Researcher: The target is a MafI family immunity protein from Providencia: MDKFKINNRPKMKTNKKIMELGEKLKDRLPLERVMFAVEYVNYCESPLALETLRDYIEEYDVVITHDEYNSFIEIAEELNIQLDTKDLIVR

The starting design is a 94-residue minibinder: QAASAAAFDAGASRRILRRLLRLLEREYPRNGEADDEGNIAPAIEEIKRILADKEPDNESALAVLDEIEADFRDPPSYSLRAAIREASRVFARD

Structure prediction before any mutation:
Amino acid sequence: MDKFKINNRPKMKTNKKIMELGEKLKDRLPLERVMFAVEYVNYCESPLALETLRDYIEEYDVVITHDEYNSFIEIAEELNIQLDTKDLIVR
Amino acid sequence: QAASAAAFDAGASRRILRRLLRLLEREYPRNGEADDEGNIAPAIEEIKRILADKEPDNESALAVLDEIEADFRDPPSYSLRAAIREASRVFARD
């Protein structure tokens, strides 16, 4: 899938979604992991932020909700990236 | 092979290396000026070799990461510093 380069119109709203997703995950991930992942947003690296949160969900065997799973998918689509979600445990 | 599988068959290790490779190629294009001592280009090629290997080992990945960290003299981007530290954490030798 090619990256869309038209503009960054959803970028601020997308970054807010990433930060809110990180906030929700703080009850199931170490605080320093969430803060590390979300910090990428401040350096214009929102794909890295999302990928890193996804990696920590797998590393710590976190169970996520369907809403959280849908957030990962929605954000990945907005960022025009492929995110590997098949190992995520959803309840 | 379960032990080797844990190092590279978990998928996480390959994912981390692909991510690092993507960032390295973005910031050190082959004919660019950022790699002024020519030390990063061989590391990029080694990561590609590791990713292409059917049975890669953790020691090769750690060695490349150690070389990349040793060669960062100019301020690398936050993104690269963070990605290298994260990869090193995942591949921790001990």

How does it sit?

Modeller: All structures and binding effects here are computed predictions, not laboratory measurements. The binder's first helix lays arginines against an acidic stretch of the target, including Glu45, Glu51, Asp55 and Glu58. Its fourth helix covers the target's aromatic Phe36, Tyr40, Tyr43 and Tyr56. This design is our first template, the best so far, against which each variant is judged.

Researcher: What happens with binder substitutions Arg15Ile and Arg19Gln?

Modeller: Arg15 forms salt bridges with target Asp55, Glu58 and Asp84; Arg19 pairs with Glu51 and Asp55 and rests on Leu48. Predicted affinity is far lower, with no reliable binding arrangement. Removing positive charges facing an acidic surface probably explains it.

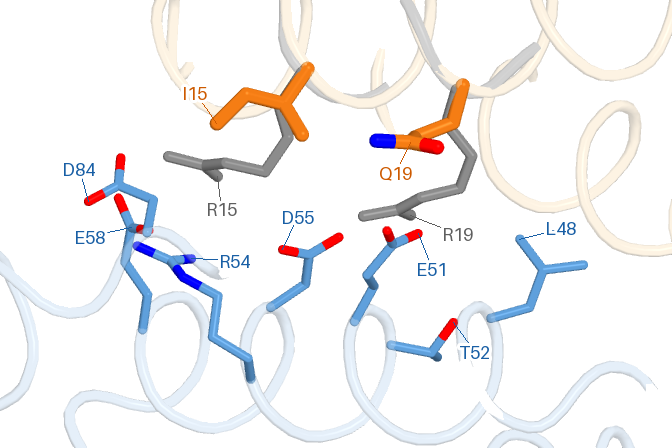
Arg15Ile and Arg19Gln overlaid on the template's pose near Glu51, Asp55 and Glu58, with old side chains gray, new ones orange and target residues blue. These views use one predicted model apiece and draw its polar contacts as dashes; some don't hold up in repeat predictions, and the text doesn't count them.

Researcher: And Arg19Lys with Gly38Ala?

Modeller: Arg19 has those same partners, while Gly38, in the second helix, has no steady target contact. This is a predicted gain, and both substitutions enter the template. Lys19 keeps target Leu48 and Asp55, loses Glu51 and hydrogen-bonds to Thr52. Ala38 stays off the interface but may steady its helix. Either could be responsible.

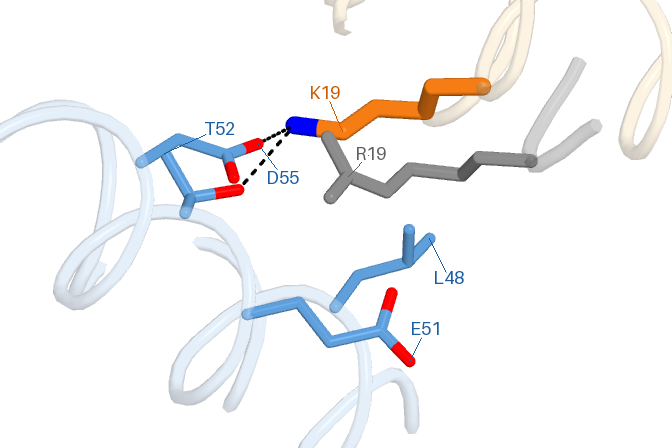
Arg19Lys beside target Leu48, Glu51, Thr52 and Asp55.

Researcher: What about Arg15Gln and Arg89His?

Modeller: Arg15 now lies against target Asp55 and pairs with Glu58; Arg89 lies against Arg33 and pairs with Glu59. The predicted loss is large. The binder shifts, Gln15 retains only packing on Asp55, and His89 meets Glu32 and Phe36. Neither largely neutral replacement keeps its salt bridge, which may unseat the binder.

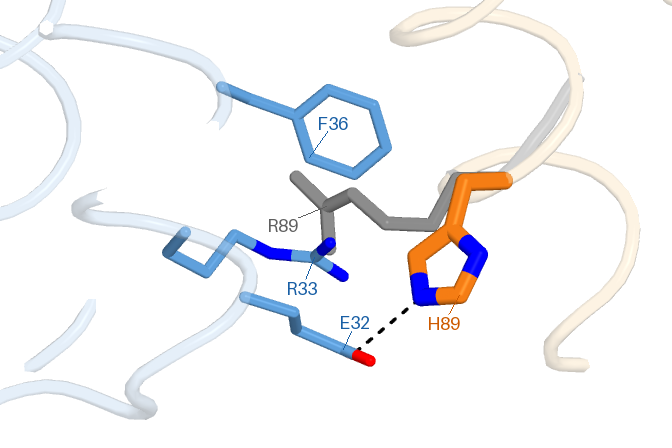
Arg89His near target Glu32, Arg33 and Phe36, with the old binder overlaid on the new pose.

Researcher: Leu62Arg with Tyr78Asn?

Modeller: Leu62 has no lasting target contact, whereas Tyr78 nestles against target Tyr40 and Tyr43. Predicted affinity falls sharply. The binder moves, and Asn78 reaches only Tyr43. Asparagine probably covers too little aromatic surface, though Arg62, still off the interface, might disturb the fold.

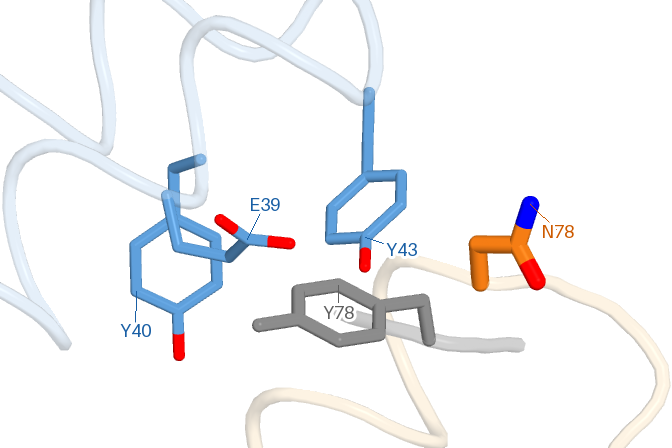
Tyr78Asn near target Glu39, Tyr40 and Tyr43.

Researcher: How do Lys19Ala and Pro42Glu fare?

Modeller: Lys19 touches target Leu48, Thr52 and Asp55; Pro42 has no steady partner. Predicted affinity is about the same, so the template stays. Ala19 only grazes Leu48, and Glu42 finds no partner. Lysine's contacts therefore look dispensable, unless Glu42 compensates.

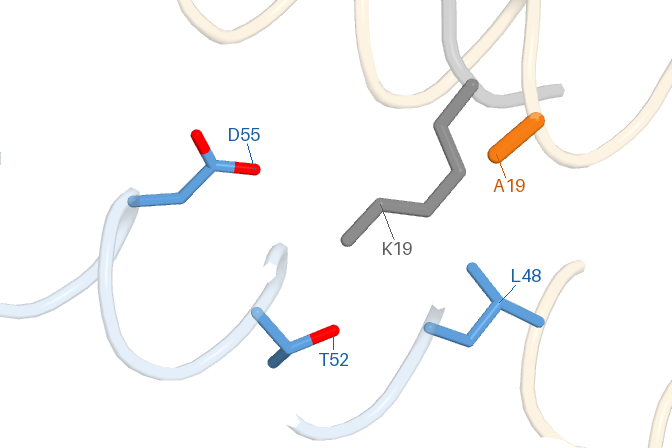
Lys19Ala beside target Leu48, Thr52 and Asp55.

Researcher: Take Arg26Leu and Glu86Ser.

Modeller: Arg26 pairs with target Glu45. Glu86 pairs with Arg33, packs against Phe36 and Tyr56, and hydrogen-bonds to Tyr56, though it lies near the like-charged Glu59. A large predicted loss follows, without a dependable pose. Both replacements are uncharged, so lost salt bridges on both helices are a plausible cause.

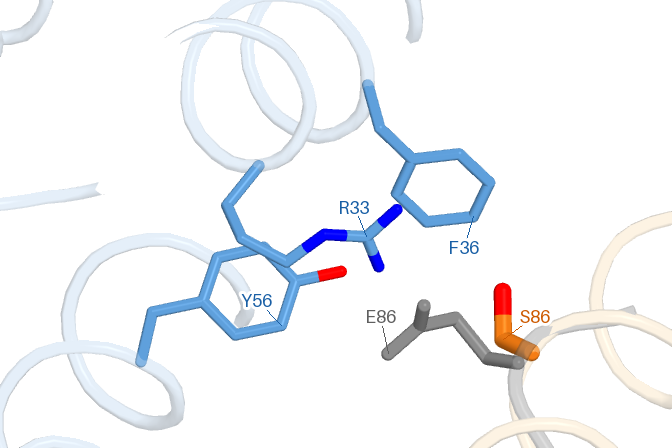
Glu86Ser overlaid on the template's pose near target Arg33, Phe36 and Tyr56.

Researcher: And Arg85Gly with Glu86Pro?

Modeller: Arg85 just brushes target Phe36, while Glu86 engages Arg33, Phe36 and Tyr56. Predicted affinity is much lower, and the binder's placement is uncertain. Besides removing the acid, adjacent glycine and proline probably destabilize the fourth helix.

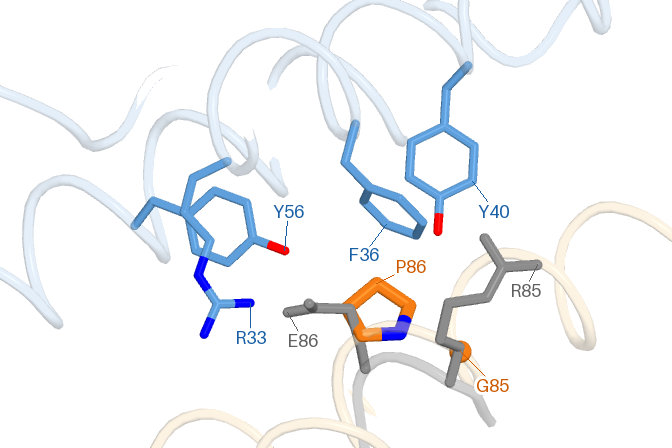
Arg85Gly and Glu86Pro near target Arg33, Phe36, Tyr40 and Tyr56.

Researcher: What of Tyr78Phe and Ala82Met?

Modeller: Tyr78 rests on target Tyr40 and Tyr43, and Ala82 on Phe36 and Tyr40. The pair brings a large predicted loss. Phe78 keeps only Tyr43, while Met82 retains alanine's partners. The missing hydroxyl could matter, or methionine could crowd a snug site; the contacts don't settle it.

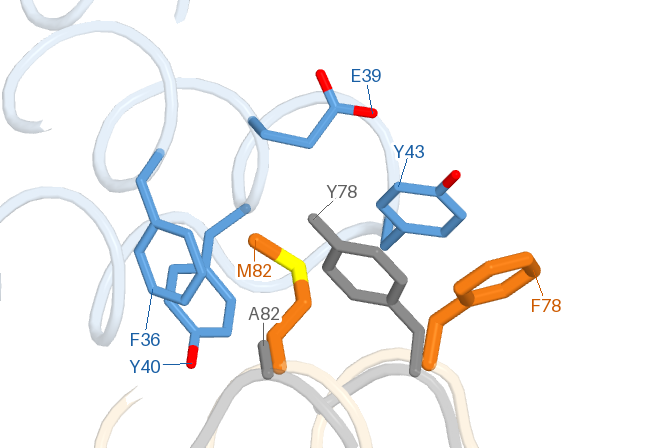
Tyr78Phe and Ala82Met beside target Phe36, Tyr40 and Tyr43.

Researcher: Ser79Ala with Glu86Asp?

Modeller: Ser79 touches and hydrogen-bonds to target Glu45. Glu86 engages Arg33, Phe36 and Tyr56, close to Glu59. Predicted affinity is higher, and both substitutions join the template. Ala79 still packs against Glu45, without the hydrogen bond. Asp86 keeps the favorable contacts but no longer crowds Glu59. The shorter acid may ease repulsion, and alanine may favor the helix; their shares are unknown.

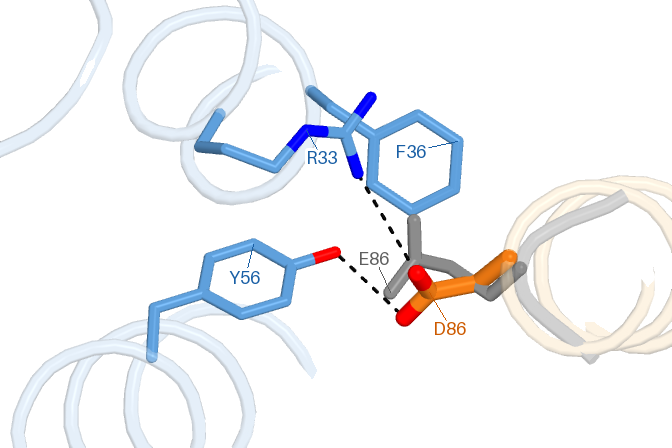
Glu86Asp beside target Arg33, Phe36 and Tyr56.

Researcher: How about Pro56Leu and Arg85Ala?

Modeller: Neither the binder's loop residue Pro56 nor Arg85 holds a steady target contact now. Predicted affinity is essentially unchanged, and the template stands. The replacements also stay clear, suggesting these positions are tolerant.

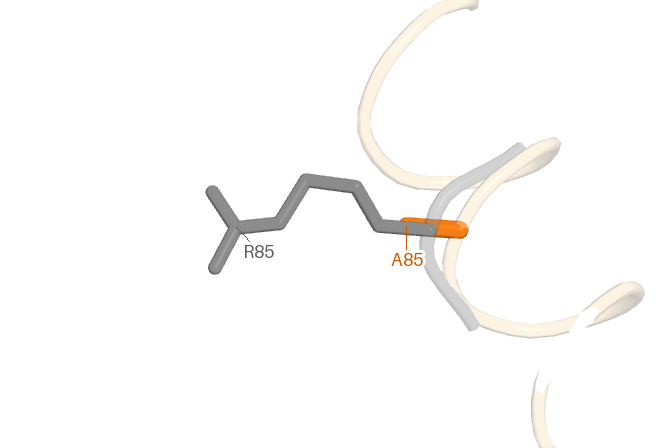
Arg85Ala, with no target residue close enough to draw.

Researcher: And Phe8Val with the binder's Glu59Ala?

Modeller: Neither original residue steadily touches the target. The result is a predicted loss. The replacements make no contacts either, but binder Arg93 loses its salt bridge to target Glu59. The effect seems indirect, perhaps through the binder's own packing.

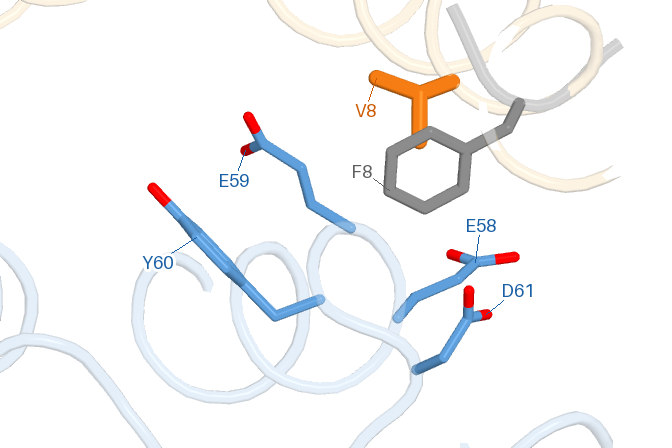
Phe8Val near target Glu58, Glu59, Tyr60 and Asp61.

Researcher: What do Ile16Arg and Arg22Gly do?

Modeller: Ile16 has no regular target partner; Arg22 pairs with target Glu51. Predicted affinity drops steeply. Arg16 gains a salt bridge to target Glu59, but Gly22 contacts nothing, and binder Ala12 leaves Glu59. The new bridge apparently cannot offset losing the old one, or a possible weakening of the first helix.

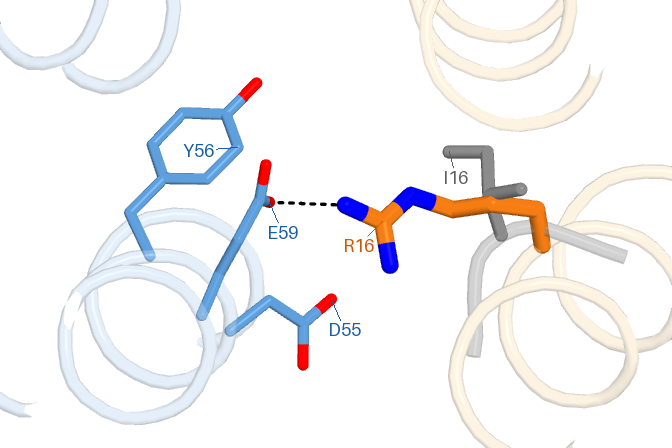
Ile16Arg near target Asp55, Tyr56 and Glu59.

Researcher: Consider Arg15Leu and Arg26Gln.

Modeller: These arginines pair with target Glu58 and Glu45 respectively. There is a large predicted loss, and no trustworthy pose emerges. The first helix probably needs positive charge at one or both ends of the acidic stretch.

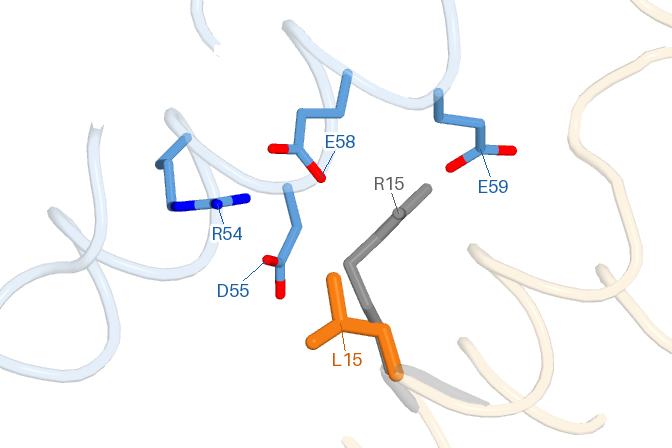
Arg15Leu overlaid on the template's pose near target Arg54, Asp55, Glu58 and Glu59.

Researcher: Arg22Leu with Arg89Ser?

Modeller: Arg22 bridges to target Glu51, and Arg89 to Glu59. Predicted affinity is far lower, with the docking unresolved. Neither leucine nor serine can form a salt bridge, so each helix presumably loses an anchor.

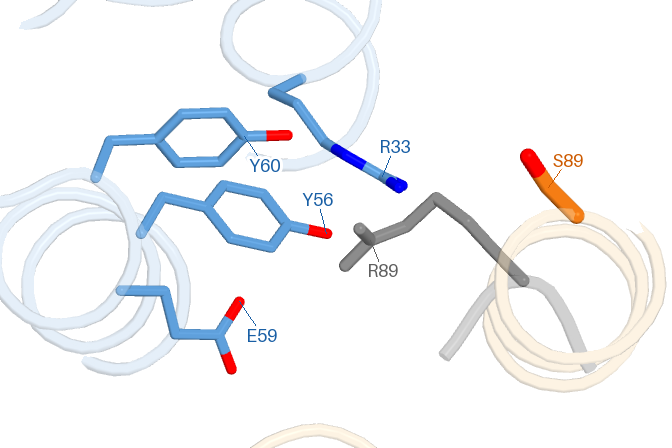
Arg89Ser near target Arg33, Tyr56, Glu59 and Tyr60.

Researcher: And Arg15Ile with Arg93His?

Modeller: Arg15 contacts target Asp55 and Glu58, while Arg93, in the binder's tail, pairs with Glu59. The predicted loss is large. In a shifted pose, Ile15 lies against Asp55, Tyr56 and Glu59, and His93 has no steady partner. Greasy packing seems a poor replacement for charge pairing here.

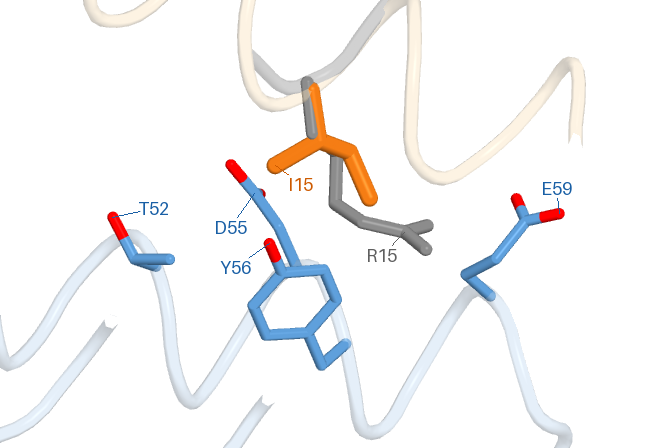
Arg15Ile near target Asp55, Tyr56 and Glu59, with the old binder overlaid on the new pose.

Researcher: What about Arg22Tyr and Tyr78Arg?

Modeller: Arg22 pairs with target Glu51; Tyr78 sits against Tyr40 and Tyr43. Predicted affinity is much lower, and no convincing pose remains. The swap likely mismatches both sites, putting a ring by an acid and a charge among rings.

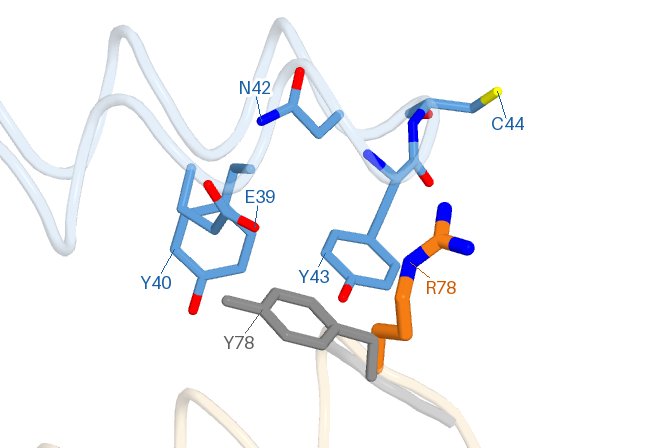
Tyr78Arg overlaid on the template's pose near target Glu39, Tyr40 and Tyr43.

Researcher: Phe8Met with Arg22Lys?

Modeller: Phe8 lacks a steady target contact, and Arg22 pairs with target Glu51. Predicted affinity is lower. Neither replacement holds a contact, and binder Ala12 slips off target Glu59. Lysine keeps the charge but may lack arginine's reach, though Met8 could also contribute.

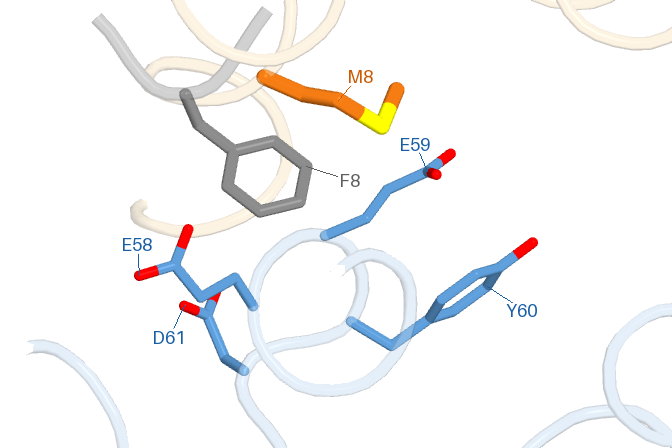
Phe8Met near target Glu58, Glu59, Tyr60 and Asp61.

Researcher: And Phe8Leu with Ala79Asp?

Modeller: Phe8 has no steady partner, while Ala79 rests on target Glu45. This gives a large predicted loss, with no credible placement. Aspartate would probably repel Glu45, although replacing Phe8 may add to the cost.

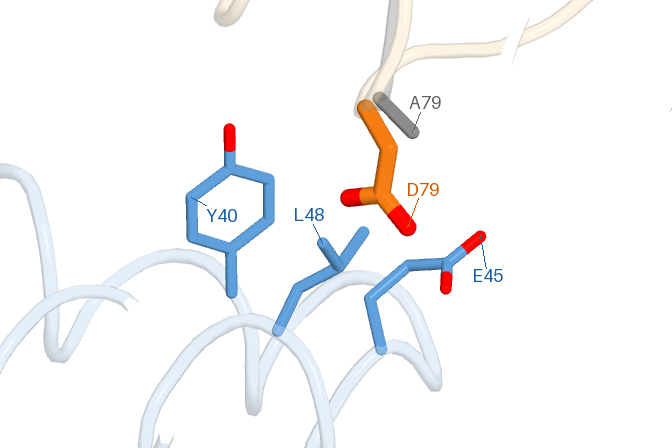
Ala79Asp overlaid on the template's pose near target Tyr40, Glu45 and Leu48.

Researcher: Which design comes out best overall?

Modeller: The one carrying Arg19Lys, Gly38Ala, Ser79Ala and Glu86Asp: QAASAAAFDAGASRRILRKLLRLLEREYPRNGEADDEANIAPAIEEIKRILADKEPDNESALAVLDEIEADFRDPPSYALRAAIRDASRVFARD

Its predicted affinity is far higher than the starting design's, and its interface is modelled with confidence.

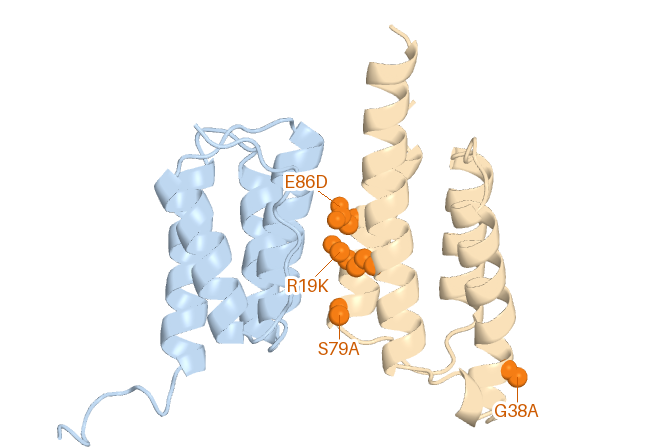
The final complex, with the target pale blue, the binder pale orange and side chains that differ from the start as orange spheres.

Researcher: So what does this target want from a binder?

Modeller: The predictions favor arginines at binder positions 15, 22 and 26, facing target Glu58, Glu51 and Glu45, and at 89 and 93, facing Glu59. Position 19 accepts lysine or alanine. On the fourth helix, they favor Tyr78 and a small Ala82 against the target's aromatic rings, alanine at 79 beside Glu45, and a short acid at 86 that reaches Arg33 and Tyr56 while avoiding Glu59.

They argue against neutralizing those arginines, placing an acid at 79, putting glycine or proline within the binding helices, or replacing Phe8, despite its lack of steady contact. Since the substitutions come in pairs, each single-position preference remains an inference.